# Minibinder design against a helix-turn-helix transcriptional regulator

The target is a helix-turn-helix transcriptional regulator from Pseudomonadota.

Target sequence: MSDQTEIHDDDKRVRELADRLGFITENDFQLLADATPLTVREWRKRGSGPKYVRLGKRYFYPMTAVREFMESIVHERQANFRGAALL

Starting binder: NYVSPEKRARVAPLDDEMAKGLDKLAAANGETTNGLLVALTFAQAYIARGGDPQIPKDAREFLSIIKPDKKSKKYIERIYQTFLRIVKVLQ

Modelled complex:
């Protein structure tokens, strides 16, 4: 996988600013959640992912919303793992 | 571990007052819900960093870079001004 960074210099600056301003970019959220773009799109469509905003044609996720979403996933996986271990 | 209402209330006083303020600002200024959420997120970053004056500069640059076209310039400036009003109300 290669990133054509020279074409995306604005994307790198946007990501840096988003981080300081309390947002996670779409690409960073996909990496953090280990999710494909299609999966994240379905979460937005169904309202089952973190709260988000759309600015222009880009999506941004407030860090607090992402944290709450990830915490709910972690608790659910830990509970399921403990149940399986007791079998 | 249960997330108690008191833990949500630790954040809620800001959220409740901002929600009321955002509804009023949206009605008064024709703001979209997305624009108001952006302004709220900027304000929380500003407060979380102790009122760091770099945050307003960063917010302005961010909005300038991501604007989709020139016709959106007034909309984006309105988001920035809404952010400043929220900060003033919370101080």
């Amino acid at each position: 996988m290669s990133d054509q960074t020279e074409i995306h210099d604005d994307d790198k600056r946007v990501r840096e600013l988003a981080d300081r301003l309390g947002f996670i970019t779409e690409n960073d959220f996909q990496l953090l959640a280990d999710a494909t773009p299609l999966t994240v799109r379905e979460w937005r469509k169904r309202g089952s992912g973190p709260k988000y905003v759309r600015l222009g044609k880009r999506y941004f996720y407030p860090m607090t919303a992402v944290r709450e979403f990830m915490e709910s996933i972690v608790h659910e996986r830990q509970a399921n793992f403990r149940g399986a271990a007791l079998l | 571990n249960y997330v108690s209402p008191e833990k949500r209330a630790r954040v809620a006083p800001l959220d409740d007052e901002m929600a009321k303020g955002l509804d009023k600002l949206a009605a008064a200024n024709g703001e979209t819900t997305n624009g108001l959420l952006v302004a709220l997120t900027f304000a929380q970053a500003y407060i979380a960093r102790g009122g760091d004056p770099q945050i307003p500069k960063d917010a302005r640059e961010f909005l300038s870079i991501i604007k989709p076209d020139k016709k959106s310039k007034k909309y984006i400036e309105r988001i920035y001004q809404t952010f400043l009003r929220i900060v003033k109300v919370l101080q």

All structures and outcomes here are computed predictions, and none comes from a laboratory measurement.

## 1. L37N/F42V/F62Y

With L37N/F42V/F62Y, the modelled interface deteriorates sharply, so the starting binder remains the template, the design on which the next swaps are made. In the template, binder Leu37 rests on target Val53, binder Phe42 on target Leu21 and Phe23, and binder Phe62 among target Leu17, Ala18, Leu21, Leu55 and Phe60. Making these hydrophobic side chains smaller or more polar probably spoils the packing, but the mutant cannot be placed reliably enough to read its contacts.

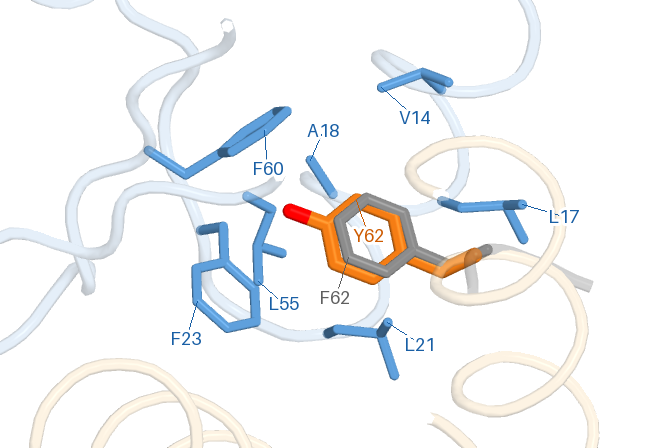
The F62Y swap, with the old side chain in gray, the new one in orange and target residues, including Leu17, Leu21, Leu55 and Phe60, in blue. Only one of the repeated predictions is pictured each time, with dashes for its possible hydrogen bonds; the description keeps to bonds found in a majority of the models.

## 2. R49N/I65L

The modelled interface improves with R49N/I65L, and this mutant becomes the template. In binder helix 2, Arg49 only grazes target Arg20, and Asn49 has no lasting contact. In binder helix 3, Leu65 lies against target Arg13 and Val14, as isoleucine does. A contact with target Leu21 passes from binder Asp58 to Ala59. Less repulsion between the arginines or a better fit for leucine could explain the gain.

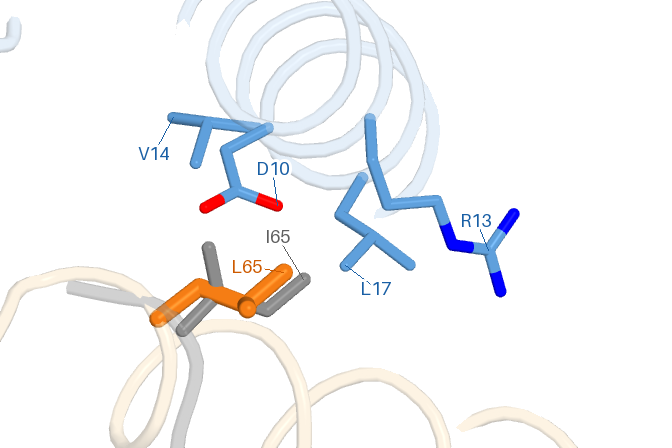
The I65L swap beside target Asp10, Arg13, Val14 and Leu17.

## 3. L40E/K67Y

L40E/K67Y improves the modelled interface, and both swaps are carried forward. Binder position 40, in helix 2, holds no stable contact before or after. The binder's loop residue Lys67 is also unengaged, whereas Tyr67 lies on target Leu55 and Gly56 and hydrogen-bonds to the Gly56 backbone. Tyrosine offers both a ring for packing and a polar hydroxyl, making it the likelier contributor, although it is not tested alone.

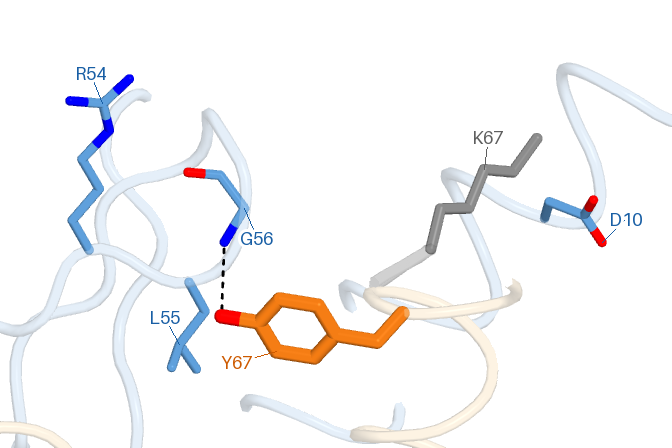
The K67Y swap with target Asp10, Arg54, Leu55 and Gly56.

## 4. Q44S/F62W

Q44S/F62W leaves the modelled interface about the same, and the template stays. Serine at binder position 44, in helix 2, gives up a faint contact with target Thr64. Binder Trp62 keeps all of phenylalanine's partners, reaches target Phe23 and hydrogen-bonds to the backbone of target Val14. The pocket seems to accept a larger ring, but the added contacts bring no net gain in this pairing.

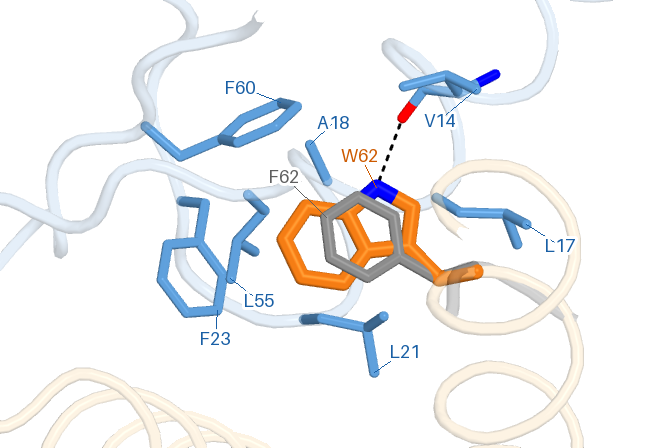
The F62W swap among target Val14, Leu17, Leu21, Phe23, Leu55 and Phe60.

## 5. R10Q/G21V/K70E

The modelled interface holds roughly steady under R10Q/G21V/K70E, which is not adopted. Binder positions 10 and 21 lie in helix 1 and position 70 in helix 4. None engages the target consistently with either side chain, which fits the outcome.

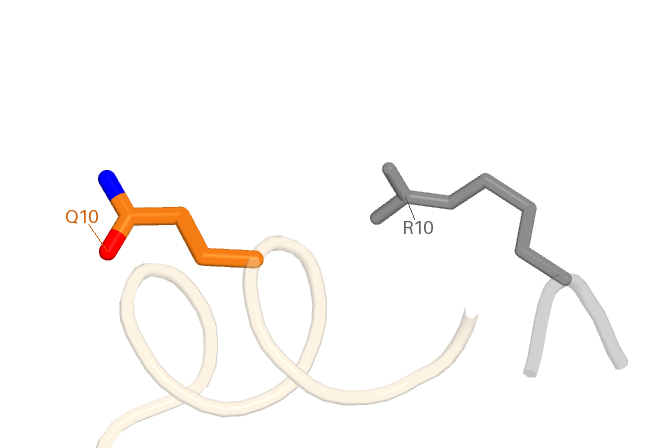
The R10Q swap, with the old binder overlaid on the new pose and no target residue near enough to draw.

## 6. A45G/I55V

A45G/I55V makes little difference to the modelled interface, so the template is kept. Binder Ala45, in helix 2, sits against target Leu21, and glycine loses that contact. In binder helix 3, Ile55 brushes target Arg20 and Leu21, while Val55 brushes only the latter. These small contacts appear to contribute little.

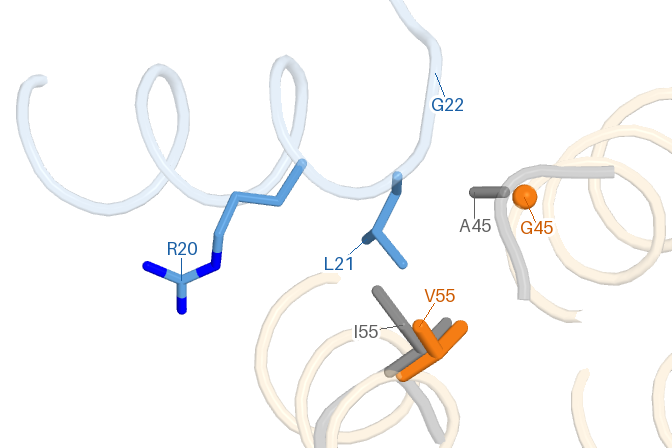
The A45G and I55V swaps near target Arg20, Leu21 and Gly22.

## 7. N34Q/T41L/A45T

Under N34Q/T41L/A45T the modelled interface deteriorates, and the swaps are dropped. At binder loop position 34, a marginal contact with target Val53 gives way to a hydrogen bond with the target Arg54 backbone. Binder Thr45 adds another to the backbone of target Leu21. In helix 2, binder Thr41 covers target Gly22 and Phe23, whereas leucine covers Phe23 and Pro62, and binder Leu37 loses target Pro62. The bulkier leucine may crowd its neighbour, and the new hydrogen bonds do not rescue the mutant.

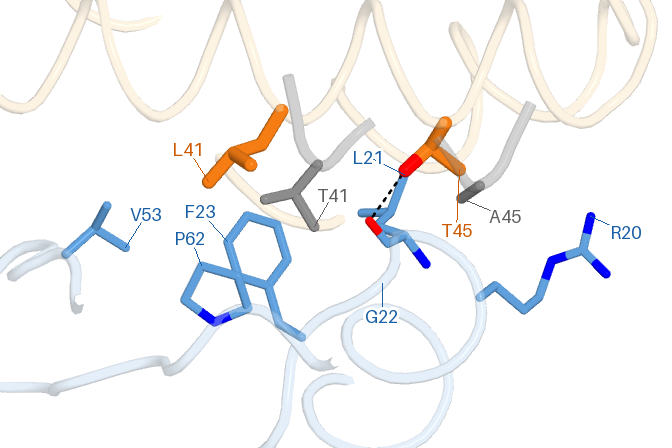
The T41L and A45T swaps with target Leu21, Gly22, Phe23 and Pro62.

## 8. G21V/P56A/I86V

With G21V/P56A/I86V the modelled interface improves, giving a new template. These binder positions, in helices 1, 3 and 4, have no persistent target contact before or after. Elsewhere, binder Glu31 gains a hydrogen bond to the target Lys57 backbone and binder Leu37 reaches target Lys51 and Tyr52, while binder Asp58 leaves target Leu21. The effect is presumably indirect, perhaps through how the helices settle. G21V also appears in the neutral mutant 5, so it cannot simply be given the credit.

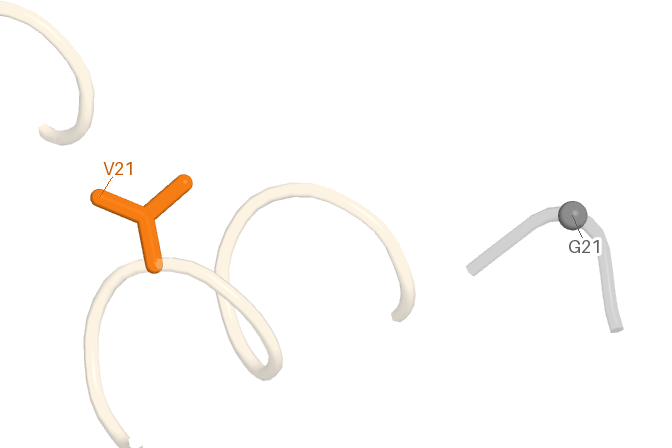
The G21V swap, with the old binder superimposed on the new pose and no target residue within drawing range.

## 9. E31Y/L37K

The modelled interface deteriorates greatly with E31Y/L37K, and the template stands. The binder's loop residue Glu31 hydrogen-bonds to the backbone of target Gly56 and Lys57, but tyrosine finds no stable partner. Binder Leu37 spans target Lys51, Tyr52, Val53 and Pro62, of which lysine keeps only Val53. Either loss could matter, and a positive charge near target Lys51 may add to the cost.

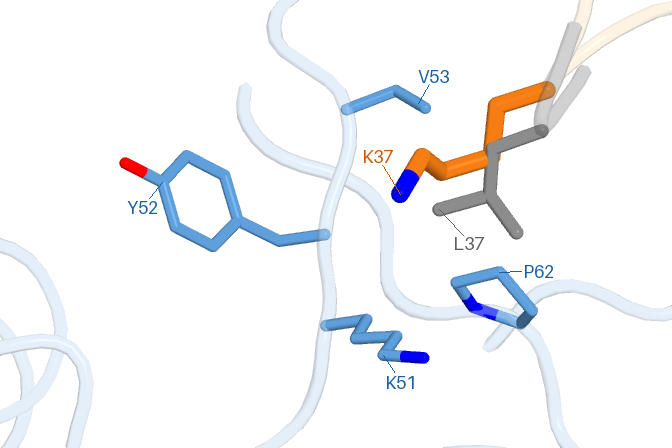
The L37K swap against target Lys51, Tyr52, Val53 and Pro62.

## 10. N49Q/A59G

N49Q/A59G causes the modelled interface to deteriorate and is not kept. In this template, binder Asn49 hydrogen-bonds to the target Arg20 backbone, and glutamine preserves the bond. Binder Ala59, in helix 3, rests on target Leu21, which glycine hardly reaches. The binder also shifts, and its Glu31 lets go of target Gly56 and Lys57. A longer side chain at 49 or a more flexible helix at 59 might cause the shift.

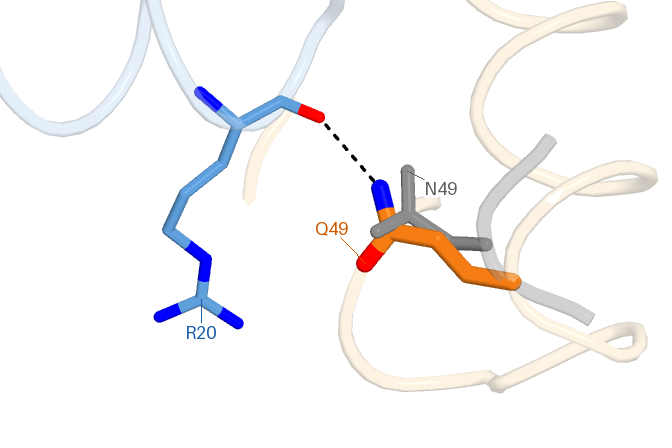
The N49Q swap next to target Arg20.

## 11. E31R/F62Y/I66L

For E31R/F62Y/I66L, the modelled interface deteriorates severely, leaving the template unchanged. Binder Arg31 makes none of glutamate's bonds to the target loop. Binder Tyr62 stays in its pocket, trading target Val14 for Phe23. In helix 3, binder Leu66 keeps isoleucine's contacts with target Leu55 and Phe60 and adds Val14. Since this packing largely survives, the lost loop bonds or a hydroxyl in a hydrophobic pocket are the more plausible causes.

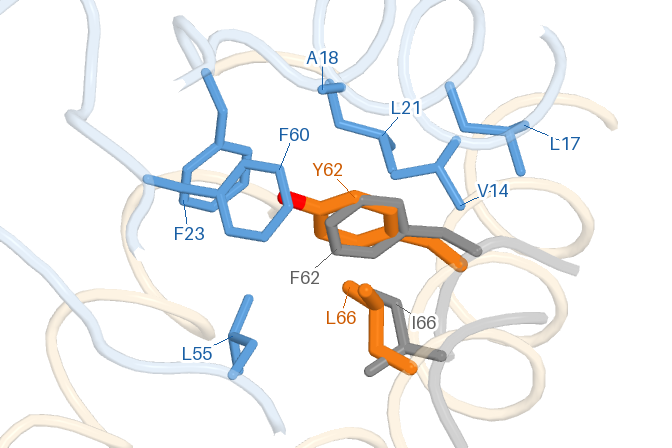
The F62Y and I66L swaps among target Val14, Leu21, Phe23, Leu55 and Phe60.

## 12. L65I/Y67E

A large deterioration of the modelled interface follows L65I/Y67E, and neither swap is retained. Binder Ile65 keeps target Val14 but loses Arg13. Binder Glu67 merely skims target Gly56, without tyrosine's packing or hydrogen bond, and binder Glu31 also detaches from the target loop. Isoleucine does reach target Arg13 in the starting binder, so the missing tyrosine may be the greater problem.

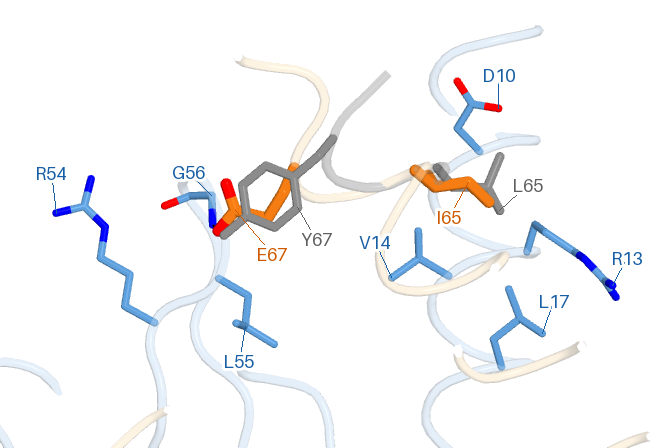
The L65I and Y67E swaps with target Arg13, Val14, Leu55 and Gly56.

## 13. E31T/D69L

The modelled interface deteriorates with E31T/D69L, so the template carries on. Binder loop position 69 has no regular target partner in either form. Binder Thr31, shorter than glutamate and uncharged, loses the bonds to target Gly56 and Lys57. Nearby, binder Thr33 releases target Arg54 and Leu55, suggesting that this binder loop attaches as a unit.

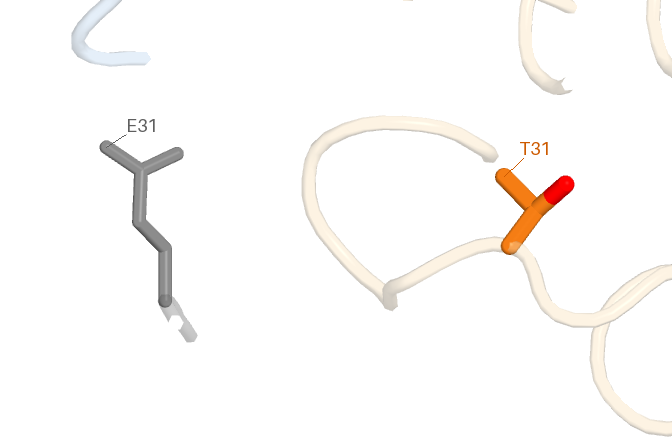
The E31T swap, with the old binder laid over the new pose and no target residue close enough to show.

## 14. E31F/L37N/L65V

With E31F/L37N/L65V, the modelled interface deteriorates steeply, and the mutant is set aside. Binder Phe31 fails to hold target Gly56 and Lys57, and the shorter binder Val65 keeps target Val14 but not Arg13. Binder Asn37 still meets target Lys51 and Val53 and bonds to the Tyr52 backbone, but lacks leucine's packing against Tyr52 and Pro62. A new salt bridge from binder Glu40 to target Lys51 apparently cannot offset these losses.

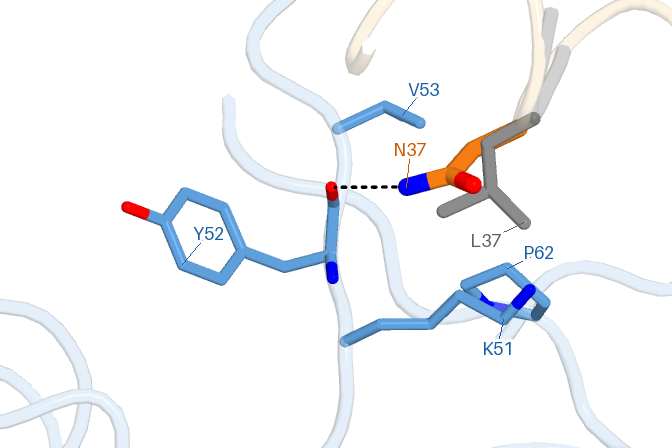
The L37N swap beside target Lys51, Tyr52, Val53 and Pro62.

## 15. T32E/F62W

T32E/F62W makes the modelled interface deteriorate, and the template is retained. Binder loop position 32 only grazes target Arg54 with either residue. Binder Trp62 again adds target Phe23 and a bond to the Val14 backbone, yet binder Glu31 loses target Gly56 and Lys57. As F62W is tolerated in mutant 4, a second acid beside Glu31 may be unsettling the binder loop, though tryptophan could also suit this template less well.

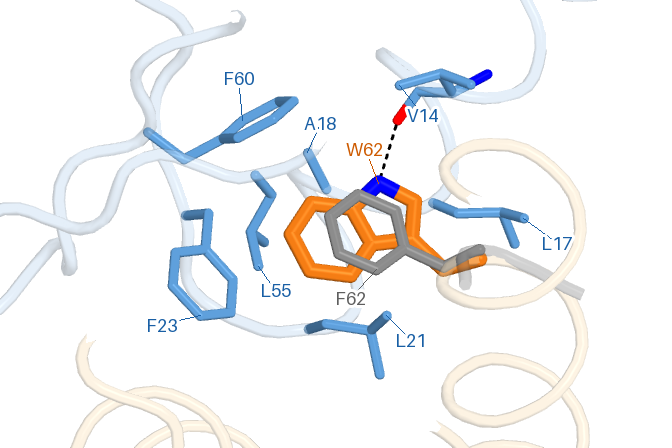
The F62W swap surrounded by target Val14, Leu17, Leu21, Phe23, Leu55 and Phe60.

## 16. E31Y/E61A/L65A

The modelled interface deteriorates heavily under E31Y/E61A/L65A, which is discarded. In helix 3, binder Glu61 forms a salt bridge with target Arg13 and leans on Leu17, while binder Leu65 covers target Arg13 and Val14. The alanines leave only glancing contacts, and binder Tyr31 again misses the target loop. The damage probably comes from loosening two parts of the interface at once.

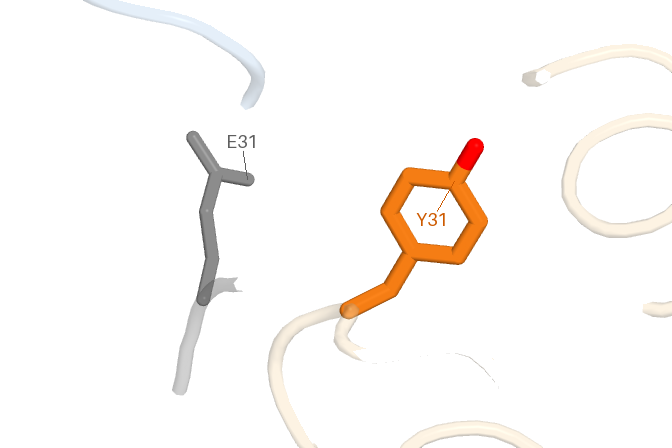
The E31Y swap, with the old binder overlaid on the new pose and no target residue near enough to appear.

## 17. E31F/D58I

E31F/D58I brings a large deterioration in the modelled interface and does not replace the template. In helix 3, binder Asp58 touches target Leu17 and forms a salt bridge with Arg20. Isoleucine lies against both and against target Leu21, but cannot pair with the charge. Binder Phe31 loses the target loop, and binder Thr33 and Asn49 lose their bonds to the target backbone. Extra hydrophobic contact seems a poor substitute for these polar links.

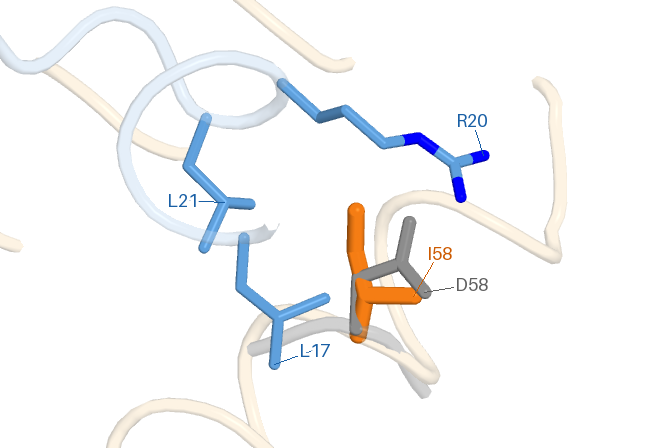
The D58I swap with target Leu17, Arg20 and Leu21.

## Final design

The best design is mutant 8, which carries G21V/L40E/R49N/P56A/I65L/K67Y/I86V relative to the starting binder. Across these swaps, the modelled interface improves greatly, and the final interface is predicted with confidence.

Final sequence: NYVSPEKRARVAPLDDEMAKVLDKLAAANGETTNGLLVAETFAQAYIANGGDPQIAKDAREFLSLIYPDKKSKKYIERIYQTFLRVVKVLQ

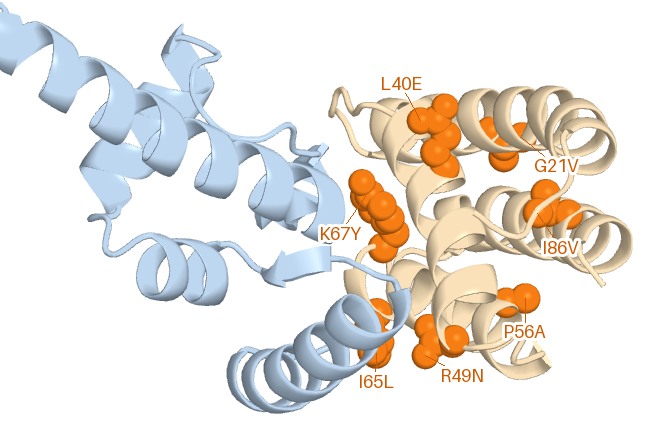
The whole final complex, with the target in pale blue, the binder in pale orange and the side chains that differ from the start as orange spheres.

## What this target wants from a binder

The predictions favor a hydrophobic centre. Binder Phe62 fills the pocket formed by target Val14, Leu17, Ala18, Leu21, Leu55 and Phe60, supported by binder Val38, Thr41, Phe42, Ala59 and Ile66. Leucine is favored on either side, at binder position 37 against target Lys51, Tyr52, Val53 and Pro62, and at binder position 65 against target Arg13 and Val14.

Around that centre, they favor specific polar contacts. Binder Glu31, Thr33 and Tyr67 hydrogen-bond to the target backbone from Arg54 to Lys57, and every mutant that loses the Glu31 bonds fares worse, even when the glutamate itself remains. Acidic side chains meet the target's arginines: binder Glu61 pairs with target Arg13, and binder Asp52 and Asp58 with target Arg20, whose backbone bonds to the neutral binder Asn49.

In the binder, the predictions argue against aromatic, basic or short residues at 31, polar or charged ones at 37, tyrosine at 62, smaller side chains at 65, glutamate at 67 and removal of the acids at 58 and 61. Tryptophan at 62 shows no advantage. Every mutant combines several swaps, so each of these single-position preferences is an inference.